An exposed protein strand poses a double chemical problem: its backbone needs hydrogen-bond partners, while its side chains, some greasy and some charged, need compatible neighbors. Here a nanobody faces such a site on a CTCK domain-containing protein from Toxocara canis. All structures and binding effects described are inferred by computation, not observed.

Target sequence: MCKTCRAVRQLPEGYFPRILNEVICAEDVCLHGEGACRQRLLPFKVLRNRGTRSCPVWRLVTIDLRTCCDCIIYPNSPFVKYII

Starting nanobody: QVQLQESGGGLVQSGGSLRLSCAASRNISDFDTMGWYRQAPGNQRELVASISVDGFLLYVDSVKGRFTISRDIAENTVYLQMNSLNPEDTAVYYCKGRLSDDSGHYDYWGKGTQVTVSS

Co-folded model of the target and the binder:
């Protein structure tokens, strides 16, 4: 399986929340070279202040969070029969 | 044409600090993301920290609270301030910039700068 690494994303001032946790792929290949690691993304809604600090106007915006890392088996791999 | 050049590496004792710089040959606001990767002998190159054009910062857990990525758009430079260094931070550090257009993503890498942390 693909190894992963935990990471922290810090959003700029005017965003809420300011801190998000992510999981990123730590390697490019899996299954002894029989597959590739693919970073999975989750569309995630956060708030952005479109107003001022004293008169805030919060709006939803979407960012892509890295959530997990998939091993995608090459078509000719002997492991293809086990992914069903 | 894009060129990225790292500087600021060197030898430092455990607990010490270093500041890495990555100078770009073009406006760094053109990159979707710029960041720092590192590679120790026998390991794959790994992400350390990144900064998006919109100012989103990312740190891997092993460096959070110790490293700070920043940029100076006027100087076309991205920085990595590394504090509380330990021997596990020893690696070649690479600057990376990612550009995007309608046809895809393009990654540009610097040559790397060696950081060595002695115990």

Numbering is sequential along each chain and follows no antibody scheme. In the starting model, binder residues Leu57, Tyr59 and Asp61 pair backbone to backbone with target residues Gln10, Val8 and Arg6, respectively. Each variant is compared with the parent sequence, the best design so far.

The first variant, L57Y, alters the CDR2 leucine paired with target Gln10. The calculation strongly disfavors it and finds no reliable binding geometry. Tyrosine could make the same backbone bond, so its bulky ring is the likely difficulty.

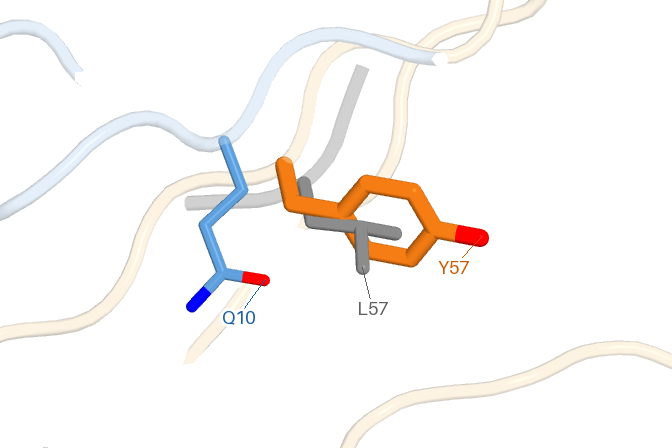
L57Y overlaid on the parent pose near target Gln10, with the old side chain gray, the new one orange and the target blue. These views use one predicted model apiece and draw its polar contacts as dashes; the text goes by what most predictions agree on, which may be fewer bonds.

F56G+L57V+Y59N changes Leu57 and both neighbors. Binder Phe56 lies against target Arg9, Leu11, Pro12, Tyr15 and Ile63, and binder Tyr59 against target Gln10. Predicted binding is far weaker, with no dependable pose. Lost aromatic packing is a plausible cause, though no substitution is isolated.

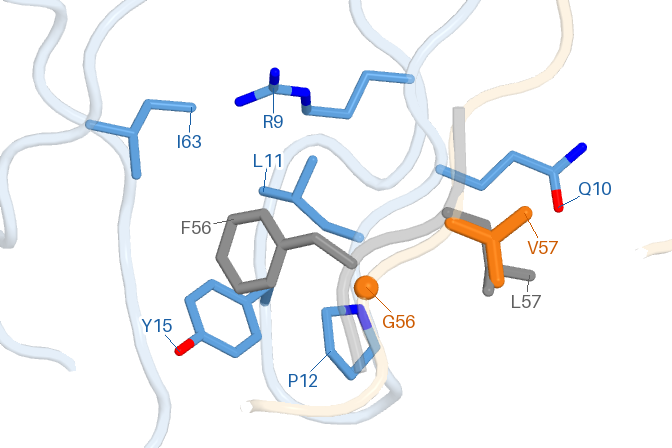
F56G and L57V overlaid near target Arg9 to Pro12, Tyr15 and Ile63.

In G55A+D102S, the CDR2 glycine only grazes target Gln10 and Pro12, and the CDR3 aspartate has no lasting contact. This variant is superior by the score and becomes the parent sequence. Ala55 grazes the same residues and Ser102 gains no partner, so the contacts do not explain the improvement.

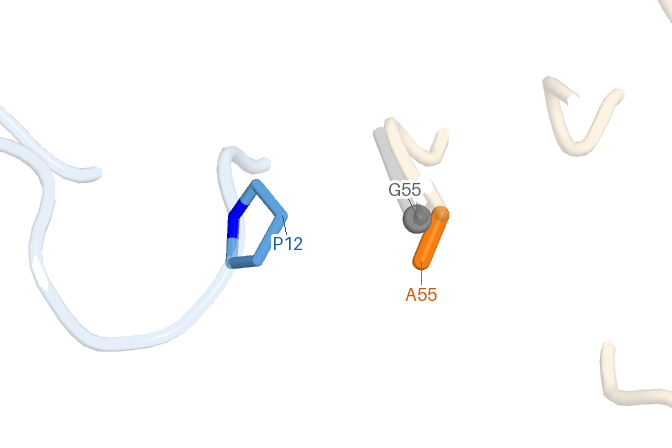
G55A beside target Pro12.

H105N replaces a CDR3 histidine that does not engage the target. It is predicted to be tolerated, with essentially no change, and is not retained. The asparagine likewise stays out of the interface.

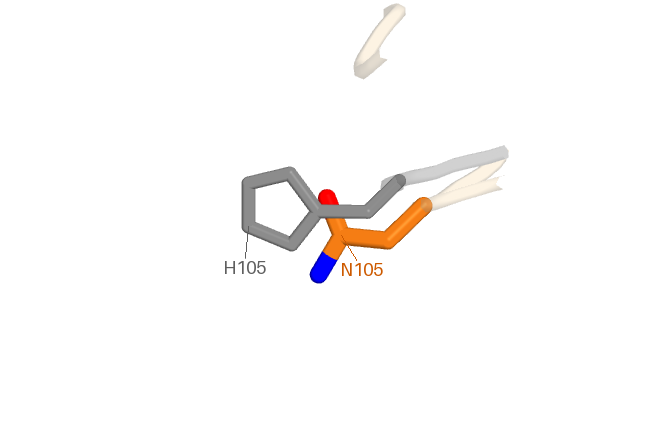
H105N, with no target residue close enough to show.

A55G+R98S removes the methyl group near target Pro12 and a CDR3 arginine without a steady target partner. The pair is computed to be highly unfavorable, and the complex becomes uncertain. Since the starting design docks with Gly55, suspicion falls on losing Arg98, which may support the nanobody's own loops.

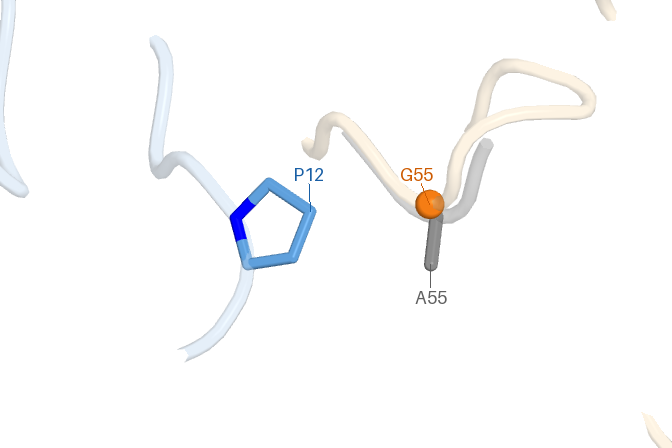
A55G next to target Pro12.

L58W+Y59V exchanges the leucine resting on target Ala7 and Arg9 and the tyrosine paired with target Val8. The result is far inferior by the score and cannot be placed reliably. Tryptophan may crowd the paired strands, or valine may be a poor replacement for the ring.

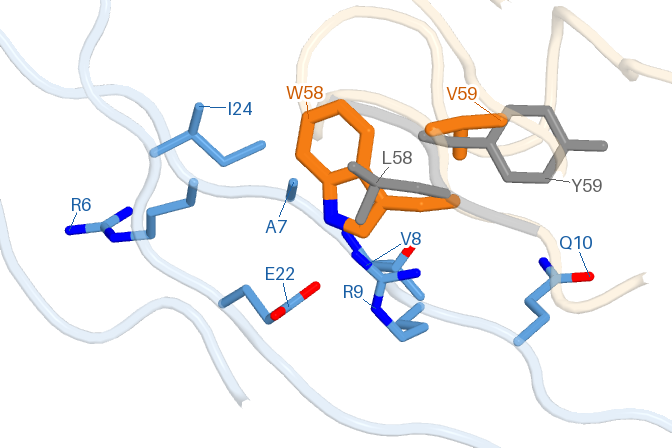
L58W+Y59V overlaid near target Arg6 to Gln10, Glu22 and Ile24.

A55Y+L58D alters the alanine at the fringe of target Pro12 and the leucine over target Ala7 and Arg9. It is predicted to be severely damaging, and no convincing complex emerges. Burying a carboxylate in place of leucine could be costly, although the tyrosine may contribute.

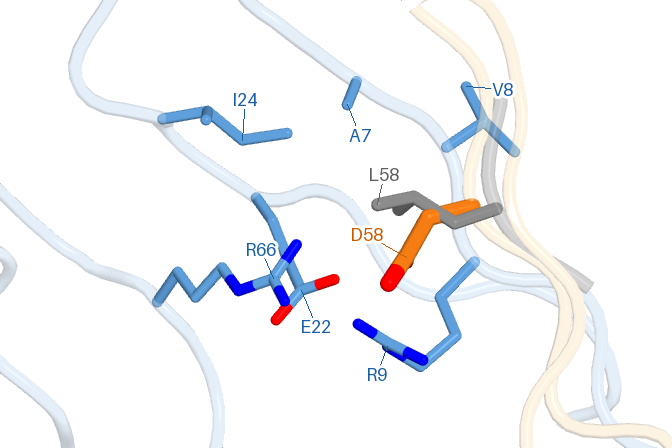
L58D overlaid among target Ala7, Arg9, Glu22, Ile24 and Arg66.

D54F+A55I+F56M spans the binder turn, where Asp54 and Ala55 brush target Pro12, and the ring that covers target Leu11, Pro12, Tyr15 and Ile63. The calculation heavily disfavors this variant and leaves its orientation unresolved. Hydrophobicity alone apparently cannot replace a matching shape.

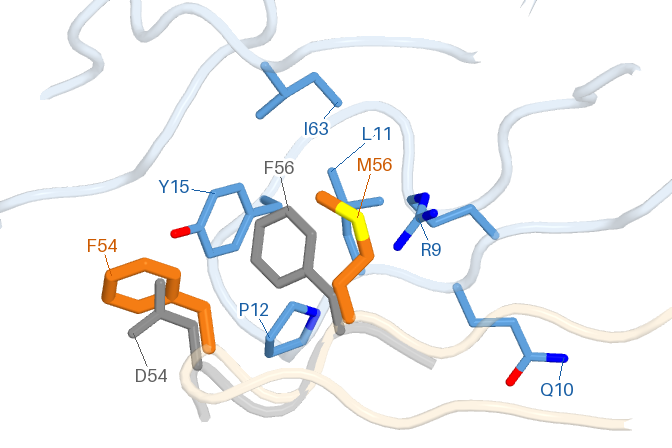
F56M and D54F overlaid near target Leu11, Pro12, Tyr15 and Ile63.

L57E+L58G replaces the leucines that bond to target Gln10 and cover target Ala7 and Arg9, respectively. Predicted binding is much weaker, and no new contacts can be assigned. Glycine removes packing surface and may loosen the strand, but its effect cannot be separated from that of glutamate.

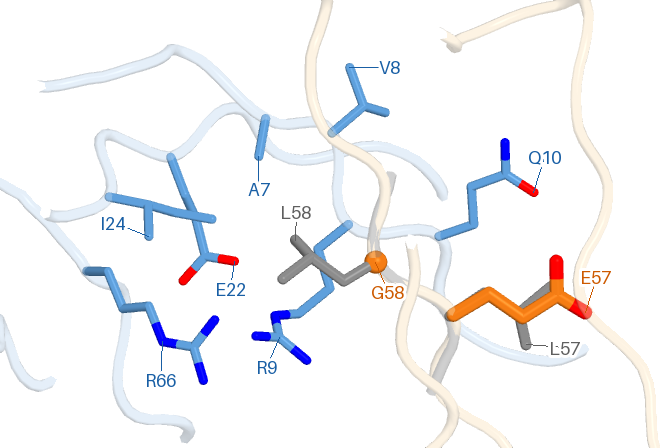
L58G and L57E overlaid along target Ala7 to Gln10.

L57F+L58R+Y59L rewrites the segment running beside target Ala7 to Gln10. By the score it is greatly inferior, with no settled pose. One possible reason is that the new arginine brings positive charge close to target Arg9 and Arg66.

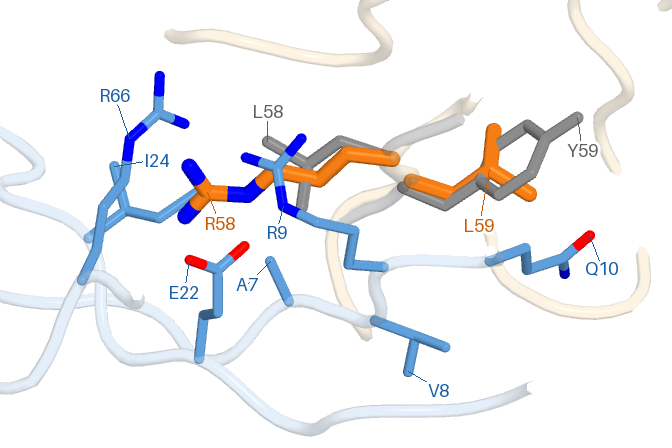
L58R and Y59L overlaid near target Val8, Arg9, Gln10, Glu22 and Arg66.

D54Y+Y59L changes the aspartate skimming target Pro12 and the tyrosine lying against target Gln10. The combination is computed to be very unfavorable and yields no trustworthy interface. Leucine keeps the backbone groups needed for pairing, so the cause presumably involves side-chain fit or loop shape.

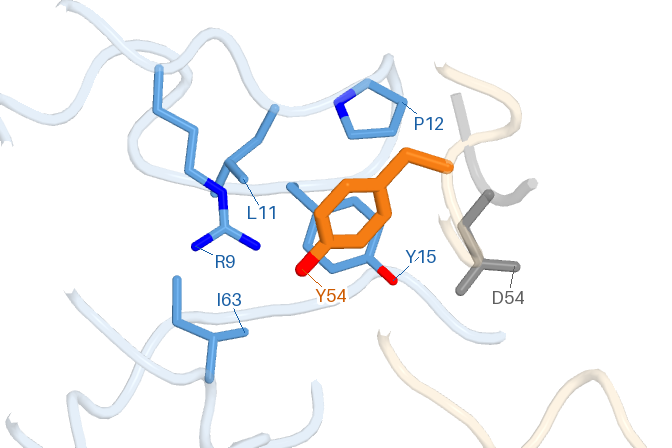
D54Y with target Arg9, Leu11, Pro12, Tyr15 and Ile63.

D54S+Y59T puts small hydroxyl-bearing residues at those same positions beside target Pro12 and Gln10. Predicted binding is again far weaker and the pose indeterminate. With both large and small replacements faring badly, the loss of binder Asp54, Tyr59 or both is the simpler explanation.

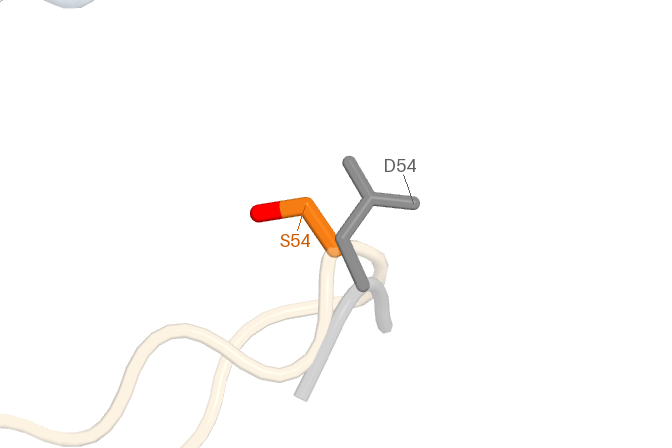
D54S overlaid on the parent pose, with no target residue near enough to draw.

L57S alone shortens the residue whose backbone bonds to target Gln10. It is disfavored by the calculation, although Ser57 keeps that bond. The side chain therefore seems to matter indirectly, with leucine perhaps supporting the strand better than either small serine or bulky tyrosine.

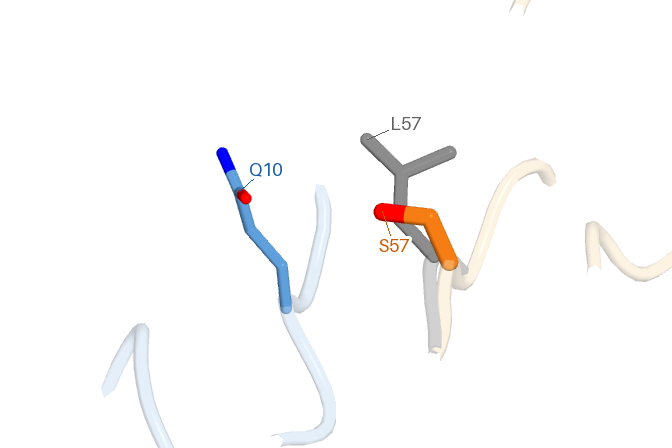
L57S opposite target Gln10.

S50E introduces an acid at a CDR2 serine with no persistent target contact. The substitution is predicted to be advantageous and joins the parent sequence. Glu50 forms a salt bridge with target Arg66, probably because its longer side chain reaches a positive charge that serine cannot.

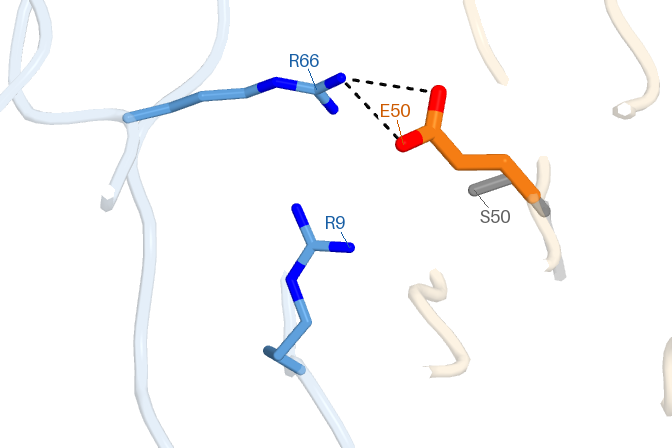
S50E with target Arg9 and Arg66.

E50S+L58A removes that bridge to target Arg66 and trims the leucine on target Ala7 and Arg9. The variant is far inferior by the score and lacks a credible pose. It differs from the previous parent sequence only by Ala58, which suggests that leucine's packing is needed to seat the strand.

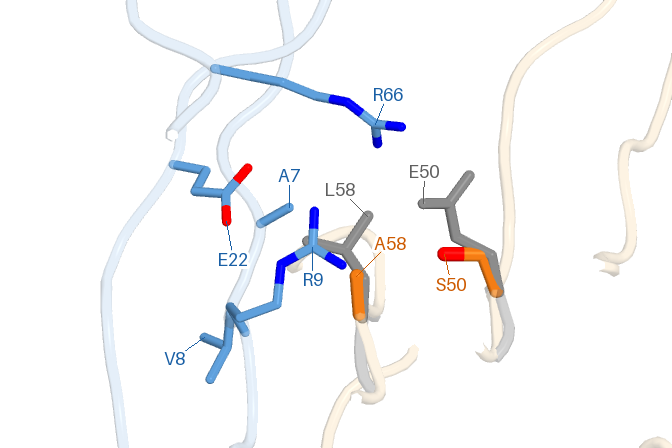
L58A and E50S overlaid near target Ala7, Arg9, Glu22 and Arg66.

F56T replaces the ring touching target Arg9, Leu11, Pro12, Tyr15 and Ile63. Predicted binding is weaker. Of these, threonine reaches only Arg9 and Leu11, and appears too small to span the patch. Nearby, binder Leu58 loses its packing with target Arg9, and packing against target Gln10 passes from binder Tyr59 to Leu57.

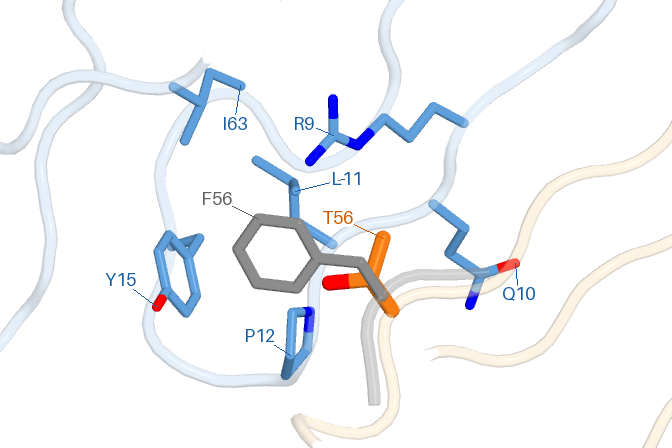
F56T facing target Arg9, Leu11, Pro12, Tyr15 and Ile63.

S52T+F56Y+D101S modifies the same ring along with CDR2 and CDR3 residues that have no steady partners. The calculation favors this variant, and it becomes the parent sequence. Tyr56 gives up target Arg9 but still covers target Leu11, Pro12, Tyr15 and Ile63, adding a hydrogen bond to Tyr15. Binder Thr52 just reaches target Arg9, Ser101 remains free, and binder Leu58 now meets target Glu22. In the framework, Gln44 loses its bond to the backbone of target Asp28, and Val60 its contact with target Cys5. The tyrosine's hydrogen bond is a reasonable explanation, but the substitutions are not tested separately.

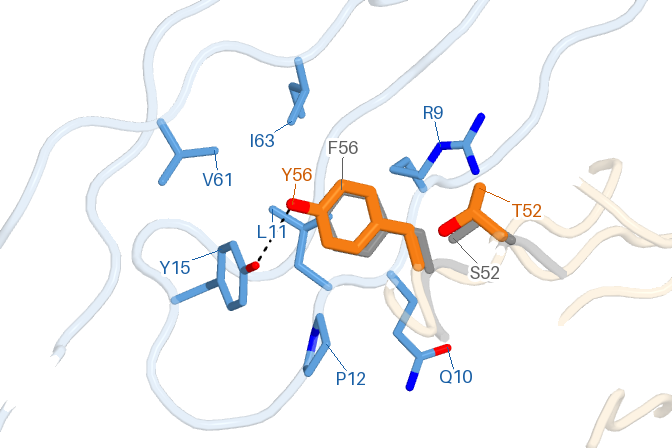
F56Y and S52T with target Arg9, Leu11, Pro12, Tyr15 and Ile63.

D54W changes only the aspartate lightly touching target Pro12. It is predicted to be highly damaging, leaving no well-defined complex. So faint a contact hardly explains this; aspartate may stabilize the CDR2 turn, consistent with the poor results of variants carrying phenylalanine, tyrosine or serine there.

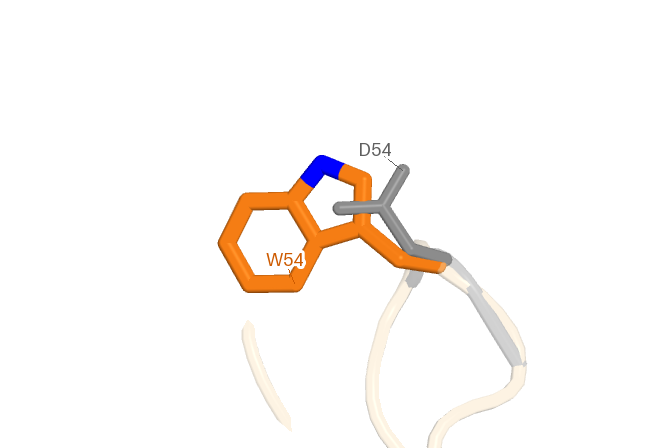
D54W overlaid on the parent pose, with no target residue within drawing range.

The best design overall carries S50E+S52T+G55A+F56Y+D101S+D102S. It is far superior to the start by the score, and its interface is modelled with confidence.

Final sequence: QVQLQESGGGLVQSGGSLRLSCAASRNISDFDTMGWYRQAPGNQRELVAEITVDAYLLYVDSVKGRFTISRDIAENTVYLQMNSLNPEDTAVYYCKGRLSSSSGHYDYWGKGTQVTVSS

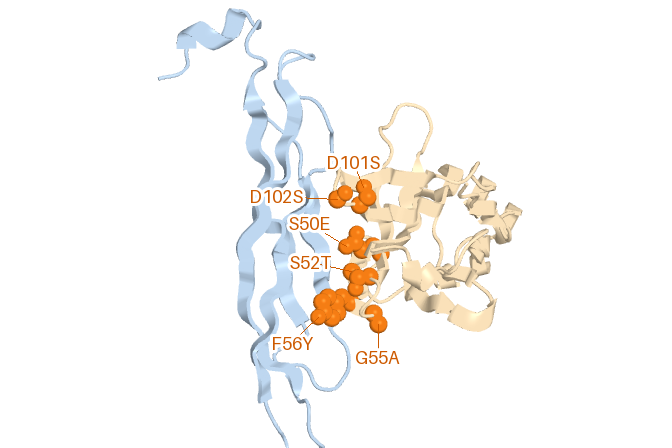
The final complex, with the target pale blue, the binder pale orange and side chains that differ from the start as orange spheres.

Against this target, the predictions favor a binder strand whose positions 57, 59 and 61 pair with the backbone of target Gln10, Val8 and Arg6, while binder Lys64 rests on target Val8. Binder position 58 prefers leucine, lying across target Ala7, Arg9, Glu22 and Ile24. Position 56 prefers an aromatic ring over target Leu11, Pro12, Tyr15 and Ile63, with tyrosine offering a hydrogen bond as well. Glutamate at binder position 50 complements target Arg9 and Arg66, bridging to both in the final model.

The predictions also favor keeping binder Asp54 and Leu57 and, on evidence from combined substitutions only, Tyr59 and Arg98. They argue against shrinking positions 56 to 58 and against placing large aromatic side chains at 54 or 57.